Mutations in a nanobody designed against a bacterial DUF302 domain-containing protein

The target, a bacterial DUF302 domain-containing protein, has the sequence: MPEELGFEVRLNQPYAQALENVTAALKAEGFGVVTSIDMRATFNEKLGEDFRPYTILGACNPSLAHRMLIQDPVVGLLLPCNVTVEEDAQESSVVRFANPEAILTLGGLQKDSIISEVAREARTRLEQVADALLTS

The starting nanobody, numbered sequentially along its chain, is: DVQLQASGGGSVQAGGSLRLSCVASQNVFKYFLAGWYRQVPGSQRERVALIINDETYYAGSVEGRFTISRDNAKNSIYLQMNNLKPEDSAVYYCRALDSGDYWGQGTQVTVSS

Backbone model:
């Protein structure tokens, strides 16, 4: 994975267990799953193509999102934070987290000190999610 | 606040069947994850059956014997349990997990040999 785009953890867990644990760990850090896209089901339905189990989760911490959107409504183009869960083997899953601080550089939003501070807090909480998954 | 009400437990002899129901006070089972878990006193709660993005997943110990289903019109999920074994005895809990994490109060299942 590109070094500054996000970060990942590998879990010795089946895909469904990883999905459940990621969602619960996100909630424990204040991130609710507000959207989800099952890419395998989507590719099968829309293209008739098989794909490995892969879900894109839209995770939102309402307090952090509210602080960012009050500051600059353009931030909504970069919300919610994406978290992906992929099966790489029957008992192995990969979880990837978008880095909120890196994403803000795309529009110069990192120049706003309030938005940068909130993005840093979001990154810290997502890193705590990743750590919780590795120790559970 | 969202409330989940589990029911349908009871006592049955090995080889028998039971159907658990869980009704929610709001329409929370349609979103991301809904499921059934079970717990024996002194043990951790274990996953039994899940619906995630309309796909079903089962613990290996119950696969082929248990079936989870969902009725969004009734704000409910169900667990059909067939060919019950004494090791299936536990308190069964329903759950909805998305932007919130909601649990039912549990319903006892007891399977005698």
């Amino acid at each position: 994975m590109p070094e500054e785009l996000g970060f990942e953890v590998r879990l010795n867990q089946p895909y469904a267990q990883a999905l459940e644990n990621v969602t619960a760990a996100l909630k424990a850090e204040g991130f609710g799953v507000v959207t989800s896209i099952d890419m395998r089901a989507t590719f099968n339905e829309k293209l008739g193509e098989d794909f490995r189990p892969y879900t894109i989760l839209g995770a939102c911490n309402p307090s952090l999102a509210h602080r960012m959107l009050i500051q600059d409504p353009v931030v909504g183009l970069l919300l919610p934070c994406n978290v992906t869960v992929e099966e790489d083997a029957q008992e192995s899953s990969v979880v990837r987290f978008a880095n909120p601080e890196a994403i803000l550089t795309l529009g110069g939003l990192q120049k706003d000190s309030i938005i940068s501070e909130v993005a840093r807090e979001a990154r810290t909480r997502l890193e705590q999610v990743a750590d919780a998954l590795l120790t559970s | 606040d969202v409330q989940l009400q589990a029911s349908g437990g009871g006592s049955v002899q090995a080889g028998g069947s039971l159907r658990l129901s869980c009704v929610a006070s709001q329409n929370v089972f349609k979103y991301f994850l809904a499921g059934w878990y079970r717990q024996v006193p002194g043990s951790q709660r274990e996953r039994v059956a899940l619906i995630i993005n309309d796909e079903t997943y089962y613990a290996g110990s119950v696969e082929g014997r248990f079936t989870i289903s969902r009725d969004n019109a009734k704000n409910s999920i169900y667990l059909q349990m067939n060919n019950l074994k004494p090791e299936d005895s536990a308190v069964y809990y329903c759950r909805a997990l998305d932007s919130g994490d909601y649990w039912g109060q549990g319903t006892q299942v007891t399977v005698s040999s």

All structures and changes in binding described here come from computation, not from measurement.

With the starting design as the baseline, D98L in the binder's CDR3 lowers predicted affinity for the target. The mutation trades an acidic side chain for a hydrophobic one. Neither sequence can be placed on the target with confidence, so there are no contacts to explain the decline, and the starting design remains the current lead.

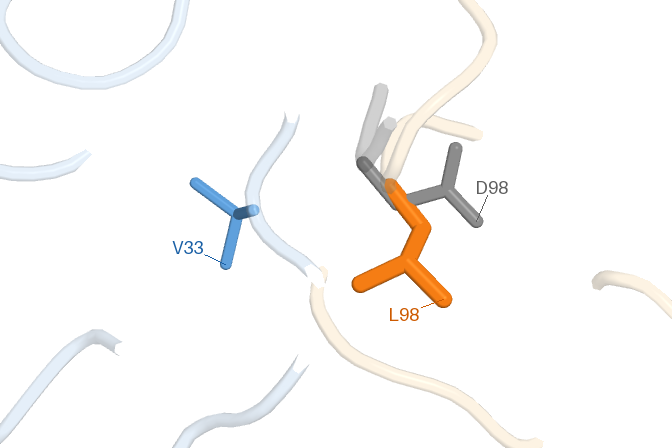
D98L is shown near target V33, with the old side chain in gray, the new one in orange and target residues in blue, as in all the close-ups. Only one of the repeated predictions is pictured each time, with dashes for its possible hydrogen bonds; a bond that most other predictions lack is treated as absent in the text.

For F32Q in CDR1 together with L97W in CDR3, the predicted direction of binding is downward. One aromatic ring gives way to a polar amide, while a much bulkier ring appears elsewhere. Again no reliable complex emerges, the two effects cannot be separated, and neither mutation is kept.

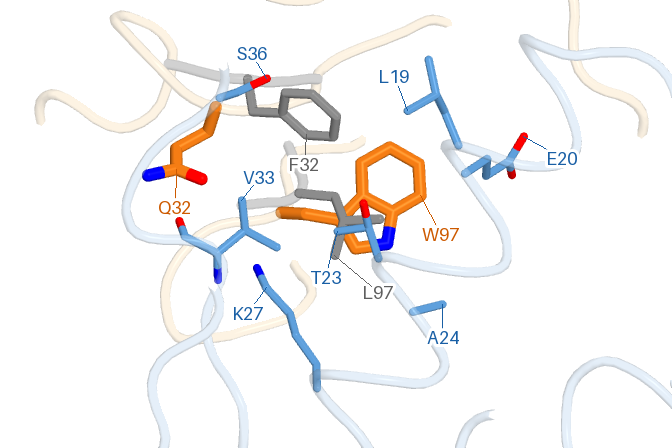
F32Q and L97W are shown with target residues including L19, T23, A24 and S36.

If S99E in CDR3 is tested, it should come out ahead of the current lead. Where the serine version has no dependable placement, E99 packs against target V34, pairs backbone to backbone with target V33, and has a backbone-mediated hydrogen bond to target K27. Since V33 and V34 lie in a strand, the loop appears to anchor along its edge. The longer side chain may help by covering V34, although no salt bridge is seen for its charge. This candidate becomes the current lead.

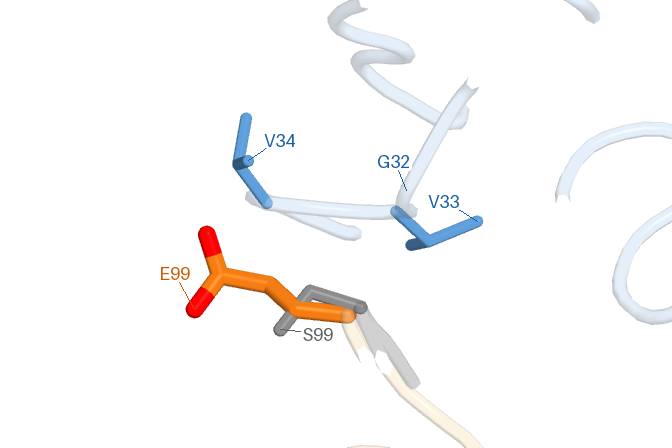
S99E is shown beside target G32, V33 and V34.

Against this new baseline, Y57D in CDR2 with R95E in CDR3 sharply lowers predicted affinity. In the lead, binder Y57 rests on target A16 and binder R95 forms a salt bridge with target E20, both on a helix. The candidate has no credible pose. Placing a negative charge opposite E20 is a plausible cause, but so is losing the ring over A16.

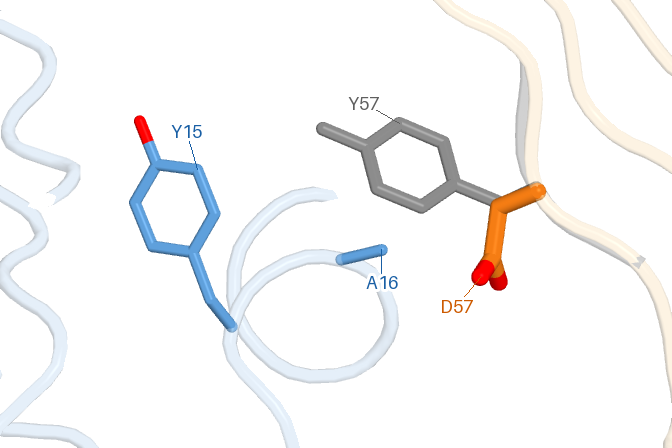
Y57D is shown with target Y15 and A16, with the variant overlaid on the earlier design's pose.

For F32A alone, predicted binding moves steeply downward. The binder's F32 reaches L19 and T23 on the target helix and S36 and L57 on its strands, whereas the alanine version cannot be positioned reliably. A methyl group presumably cannot span these elements as the phenyl ring does, which suggests that F32 is a central anchor.

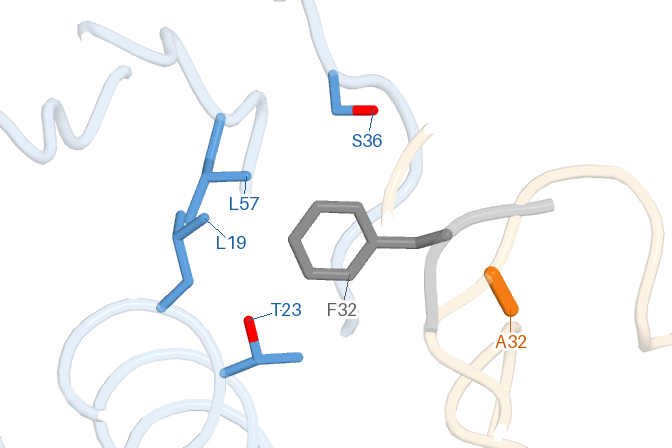
F32A is shown among target L19, T23, S36 and L57, superimposed on the earlier pose.

A candidate combining F32S and L33Y in CDR1 with I52A in CDR2 should fall far behind the current lead. Besides removing the F32 ring, it enlarges binder L33, which lies against target E20, and shortens binder I52, which covers target A16 and L19. No convincing complex remains. The loss of the ring could suffice, so little can be concluded about the other two mutations.

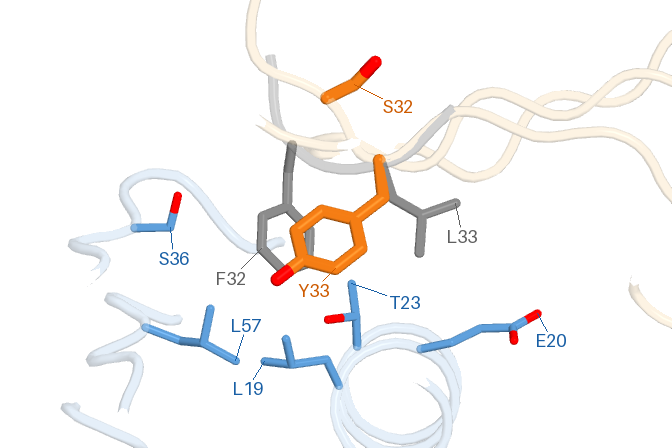
F32S and L33Y are shown with target L19, E20, T23, S36 and L57, superimposed on the earlier pose.

Relative to the current lead, I52L greatly reduces predicted affinity. The isoleucine's packing on target A16 and L19 gives way to an uncertain placement of the whole binder. Because leucine has the same size and similar hydrophobicity, the position probably depends on shape, with the beta branch of isoleucine suiting either the helix surface or the binder's own loop.

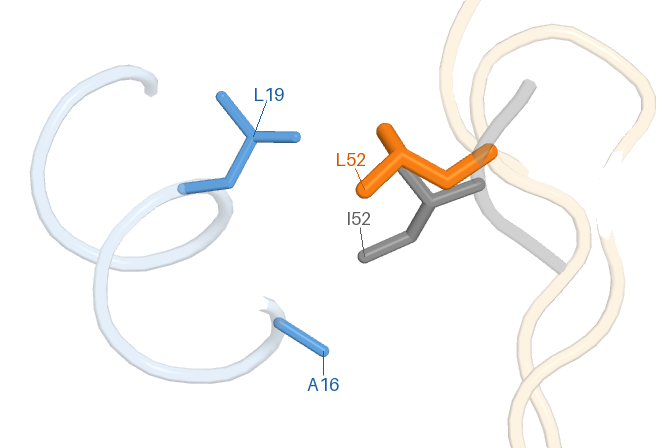
I52L is shown against target A16 and L19.

With F32V in CDR1 and L50G in CDR2, the computed trend in binding is strongly downward. Binder L50 only grazes target E20 in the lead, while F32 bridges helix and strands, and the candidate lacks a trustworthy pose. Valine may be too short for that bridge despite being hydrophobic, though glycine at position 50 could also loosen the binder.

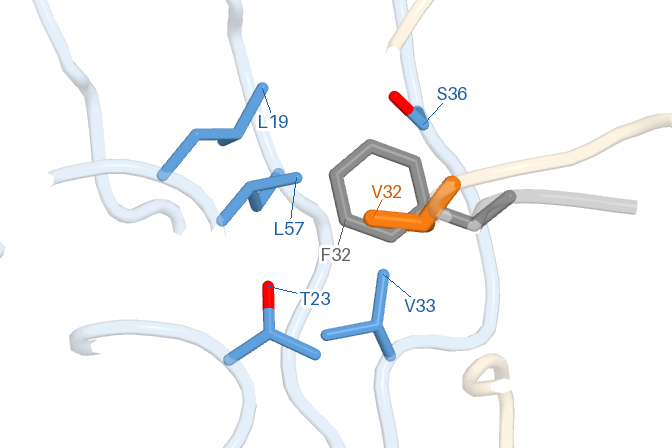
F32V is shown with target L19, T23, V33, S36 and L57.

If D98R and E99L in CDR3 are tested together, they should trail the current lead by a wide margin. Binder D98 and E99 both hydrogen-bond through their backbones to that of target V33, and no secure pose survives their replacement. Side chains can influence which conformation a loop adopts, so removing both negative charges and adding a positive one may disturb even these main-chain contacts.

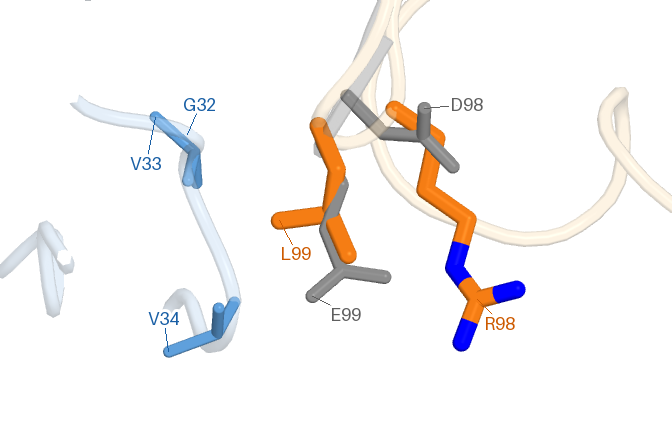
D98R and E99L are shown near target G32, V33 and V34, superimposed on the earlier pose.

Taking the current lead as the baseline, T56P in CDR2 with D98G and G100N in CDR3 greatly raises predicted affinity. Binder position 56 has no persistent target contact before or after, and G98 retains the backbone bond to target V33. N100 hydrogen-bonds to target K27, which the glycine scarcely reached. Elsewhere, binder F32 extends its packing to target V33 and T55, while binder N53 stops packing against target D38. The new hydrogen bond and a better-seated ring may both contribute, but no single mutation can be credited. All three pass into the current lead.

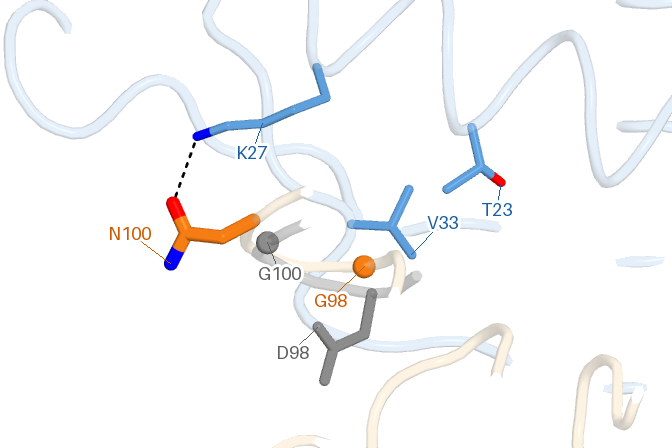
D98G and G100N are shown with target T23, K27 and V33.

For F32M and L33V in CDR1 with E99I in CDR3, expected binding turns sharply downward. The mutations affect the ring lodged between helix and strands, the leucine against target E20, and the glutamate against target V34, leaving no well-defined complex. Flexible methionine may substitute poorly for a flat ring, and branched isoleucine may not suit the loop, but their shares are unresolved.

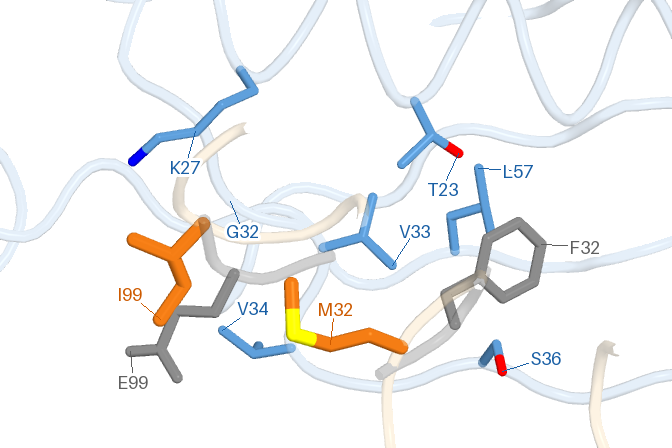
F32M and E99I are shown with target residues including T23, V33, V34 and L57, superimposed on the earlier pose.

If L50R in CDR2 is tested, it should finish far behind the current lead. The leucine makes only marginal contact with target E20, whereas the arginine forms a salt bridge with it and a hydrogen bond to target Q17. Binder R47 also gains a hydrogen bond to Q17, and binder N53 gains contacts with target D38 and T55. However, binder F32 loses its packing on target L19 and T55. The arginine seems to shift the binder, adding polar contacts that do not repay the disturbance to its hydrophobic anchor. The leucine stays.

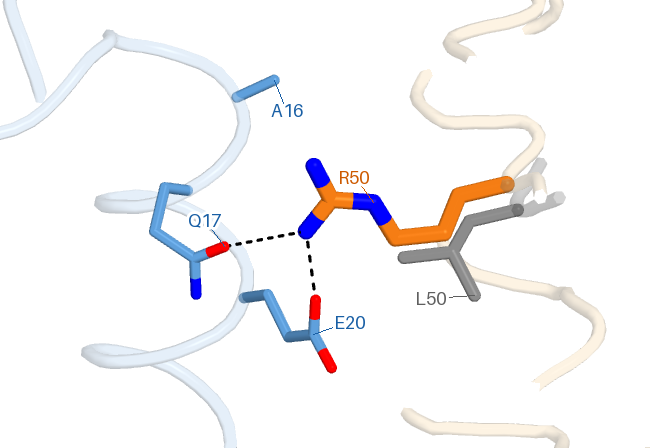
L50R is shown with target A16, Q17 and E20.

Compared with the current lead, E99P in CDR3 causes a large drop in predicted affinity. The glutamate's contacts with target K27, V33 and V34 are replaced by an unresolved pose. Proline lacks an amide hydrogen and restricts the backbone, so it probably interferes with pairing along the target strand.

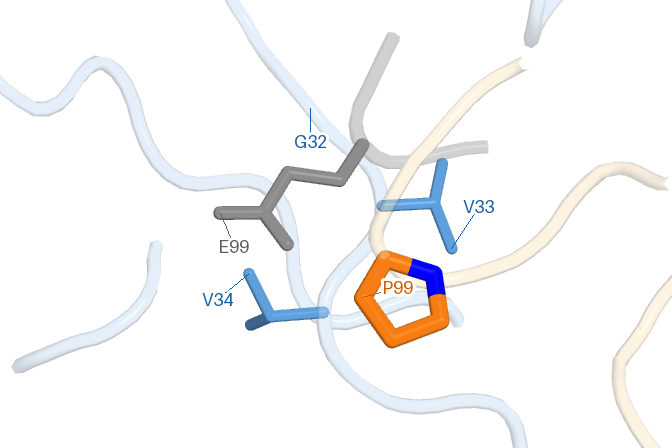
E99P is shown beside target G32, V33 and V34.

For Y57R in CDR2 with G98D in CDR3, the predicted direction is steeply downward. The lead's tyrosine covers target A16 and its glycine bonds to the backbone of target V33, but the candidate has no reliable placement. Aspartate at position 98 made that same bond in an earlier lead, which casts some suspicion on the charged replacement of Y57. Undoing D98G may nevertheless carry its own cost.

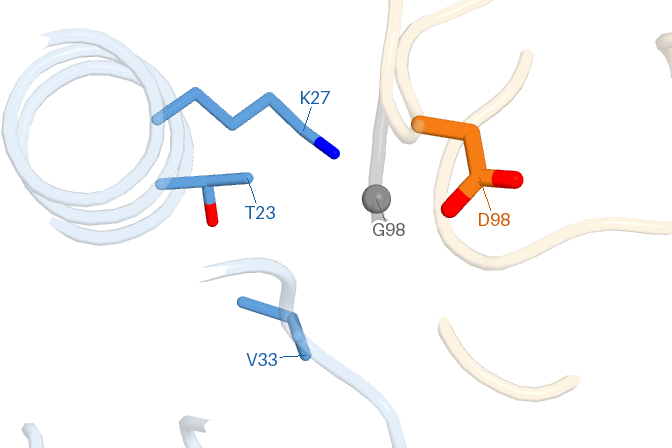
G98D is shown with target T23, K27 and V33.

If L33V in CDR1 and N53G in CDR2 are tested together, they should come out ahead of the current lead. Binder V33 keeps the leucine's packing on target E20 and adds target T23, and binder L50 now packs against E20 as well. G53 gives up the asparagine's hydrogen bond to target S36 and has no lasting contact. A closer fit to the helix may outweigh that lost bond, although the mutations are not separated. The result also suggests that L33V was not the main liability when combined with F32M and E99I. Both mutations are kept.

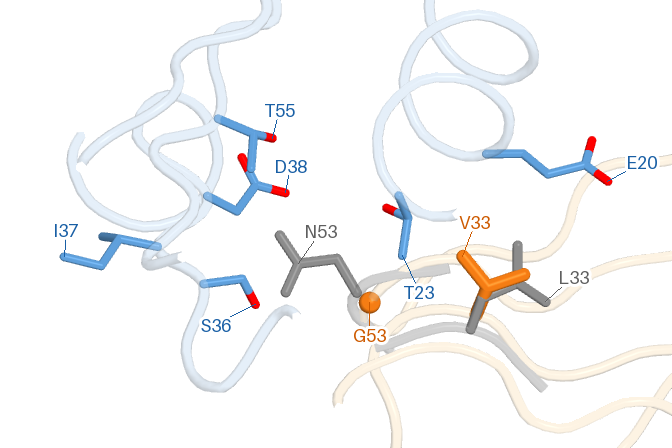
L33V and N53G are shown with target residues including E20, T23, S36 and D38.

This candidate is the best overall, with a confidently modelled interface and far better predicted binding than the starting design. It carries L33V, N53G, T56P, D98G, S99E and G100N, and its sequence is: DVQLQASGGGSVQAGGSLRLSCVASQNVFKYFVAGWYRQVPGSQRERVALIIGDEPYYAGSVEGRFTISRDNAKNSIYLQMNNLKPEDSAVYYCRALGENDYWGQGTQVTVSS

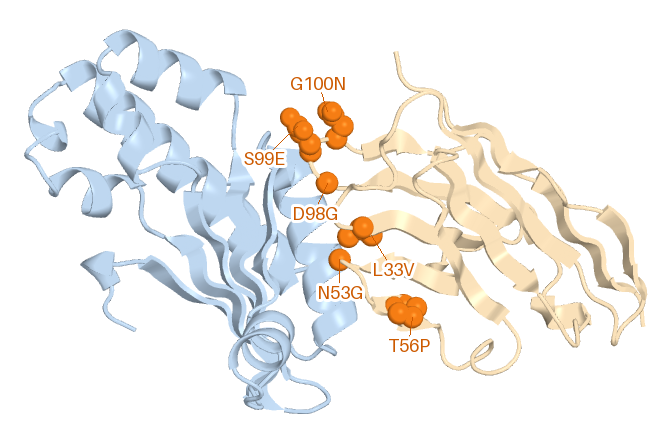
The final complex is shown with the target in pale blue, the binder in pale orange and the side chains that differ from the start as orange spheres.

The predictions favor a binder that covers the target helix from A16 to K27 and reaches the neighboring strands. They favor phenylalanine at binder position 32, between helix and strands, and isoleucine at 52, over target A16 and L19. Around these, binder V33, L50, Y57 and L97 supply further packing on the helix. Target E20 is met by salt bridges from binder R95 and framework R47, and by a hydrogen bond from framework Y37. In CDR3, the favored arrangement is G98 and E99 pairing with the backbone of target V33, followed by a polar N100 that reaches target K27.

The predictions disfavor shrinking the ring at binder position 32, exchanging I52 even for leucine, and placing leucine at 98 or proline at 99. Charged residues at 57, reversed charge at 95 and hydrophobic replacements at 99 also fare poorly, though only in combination with other mutations. Finally, they argue against arginine at 50, where an extra salt bridge comes at the expense of the packing around F32.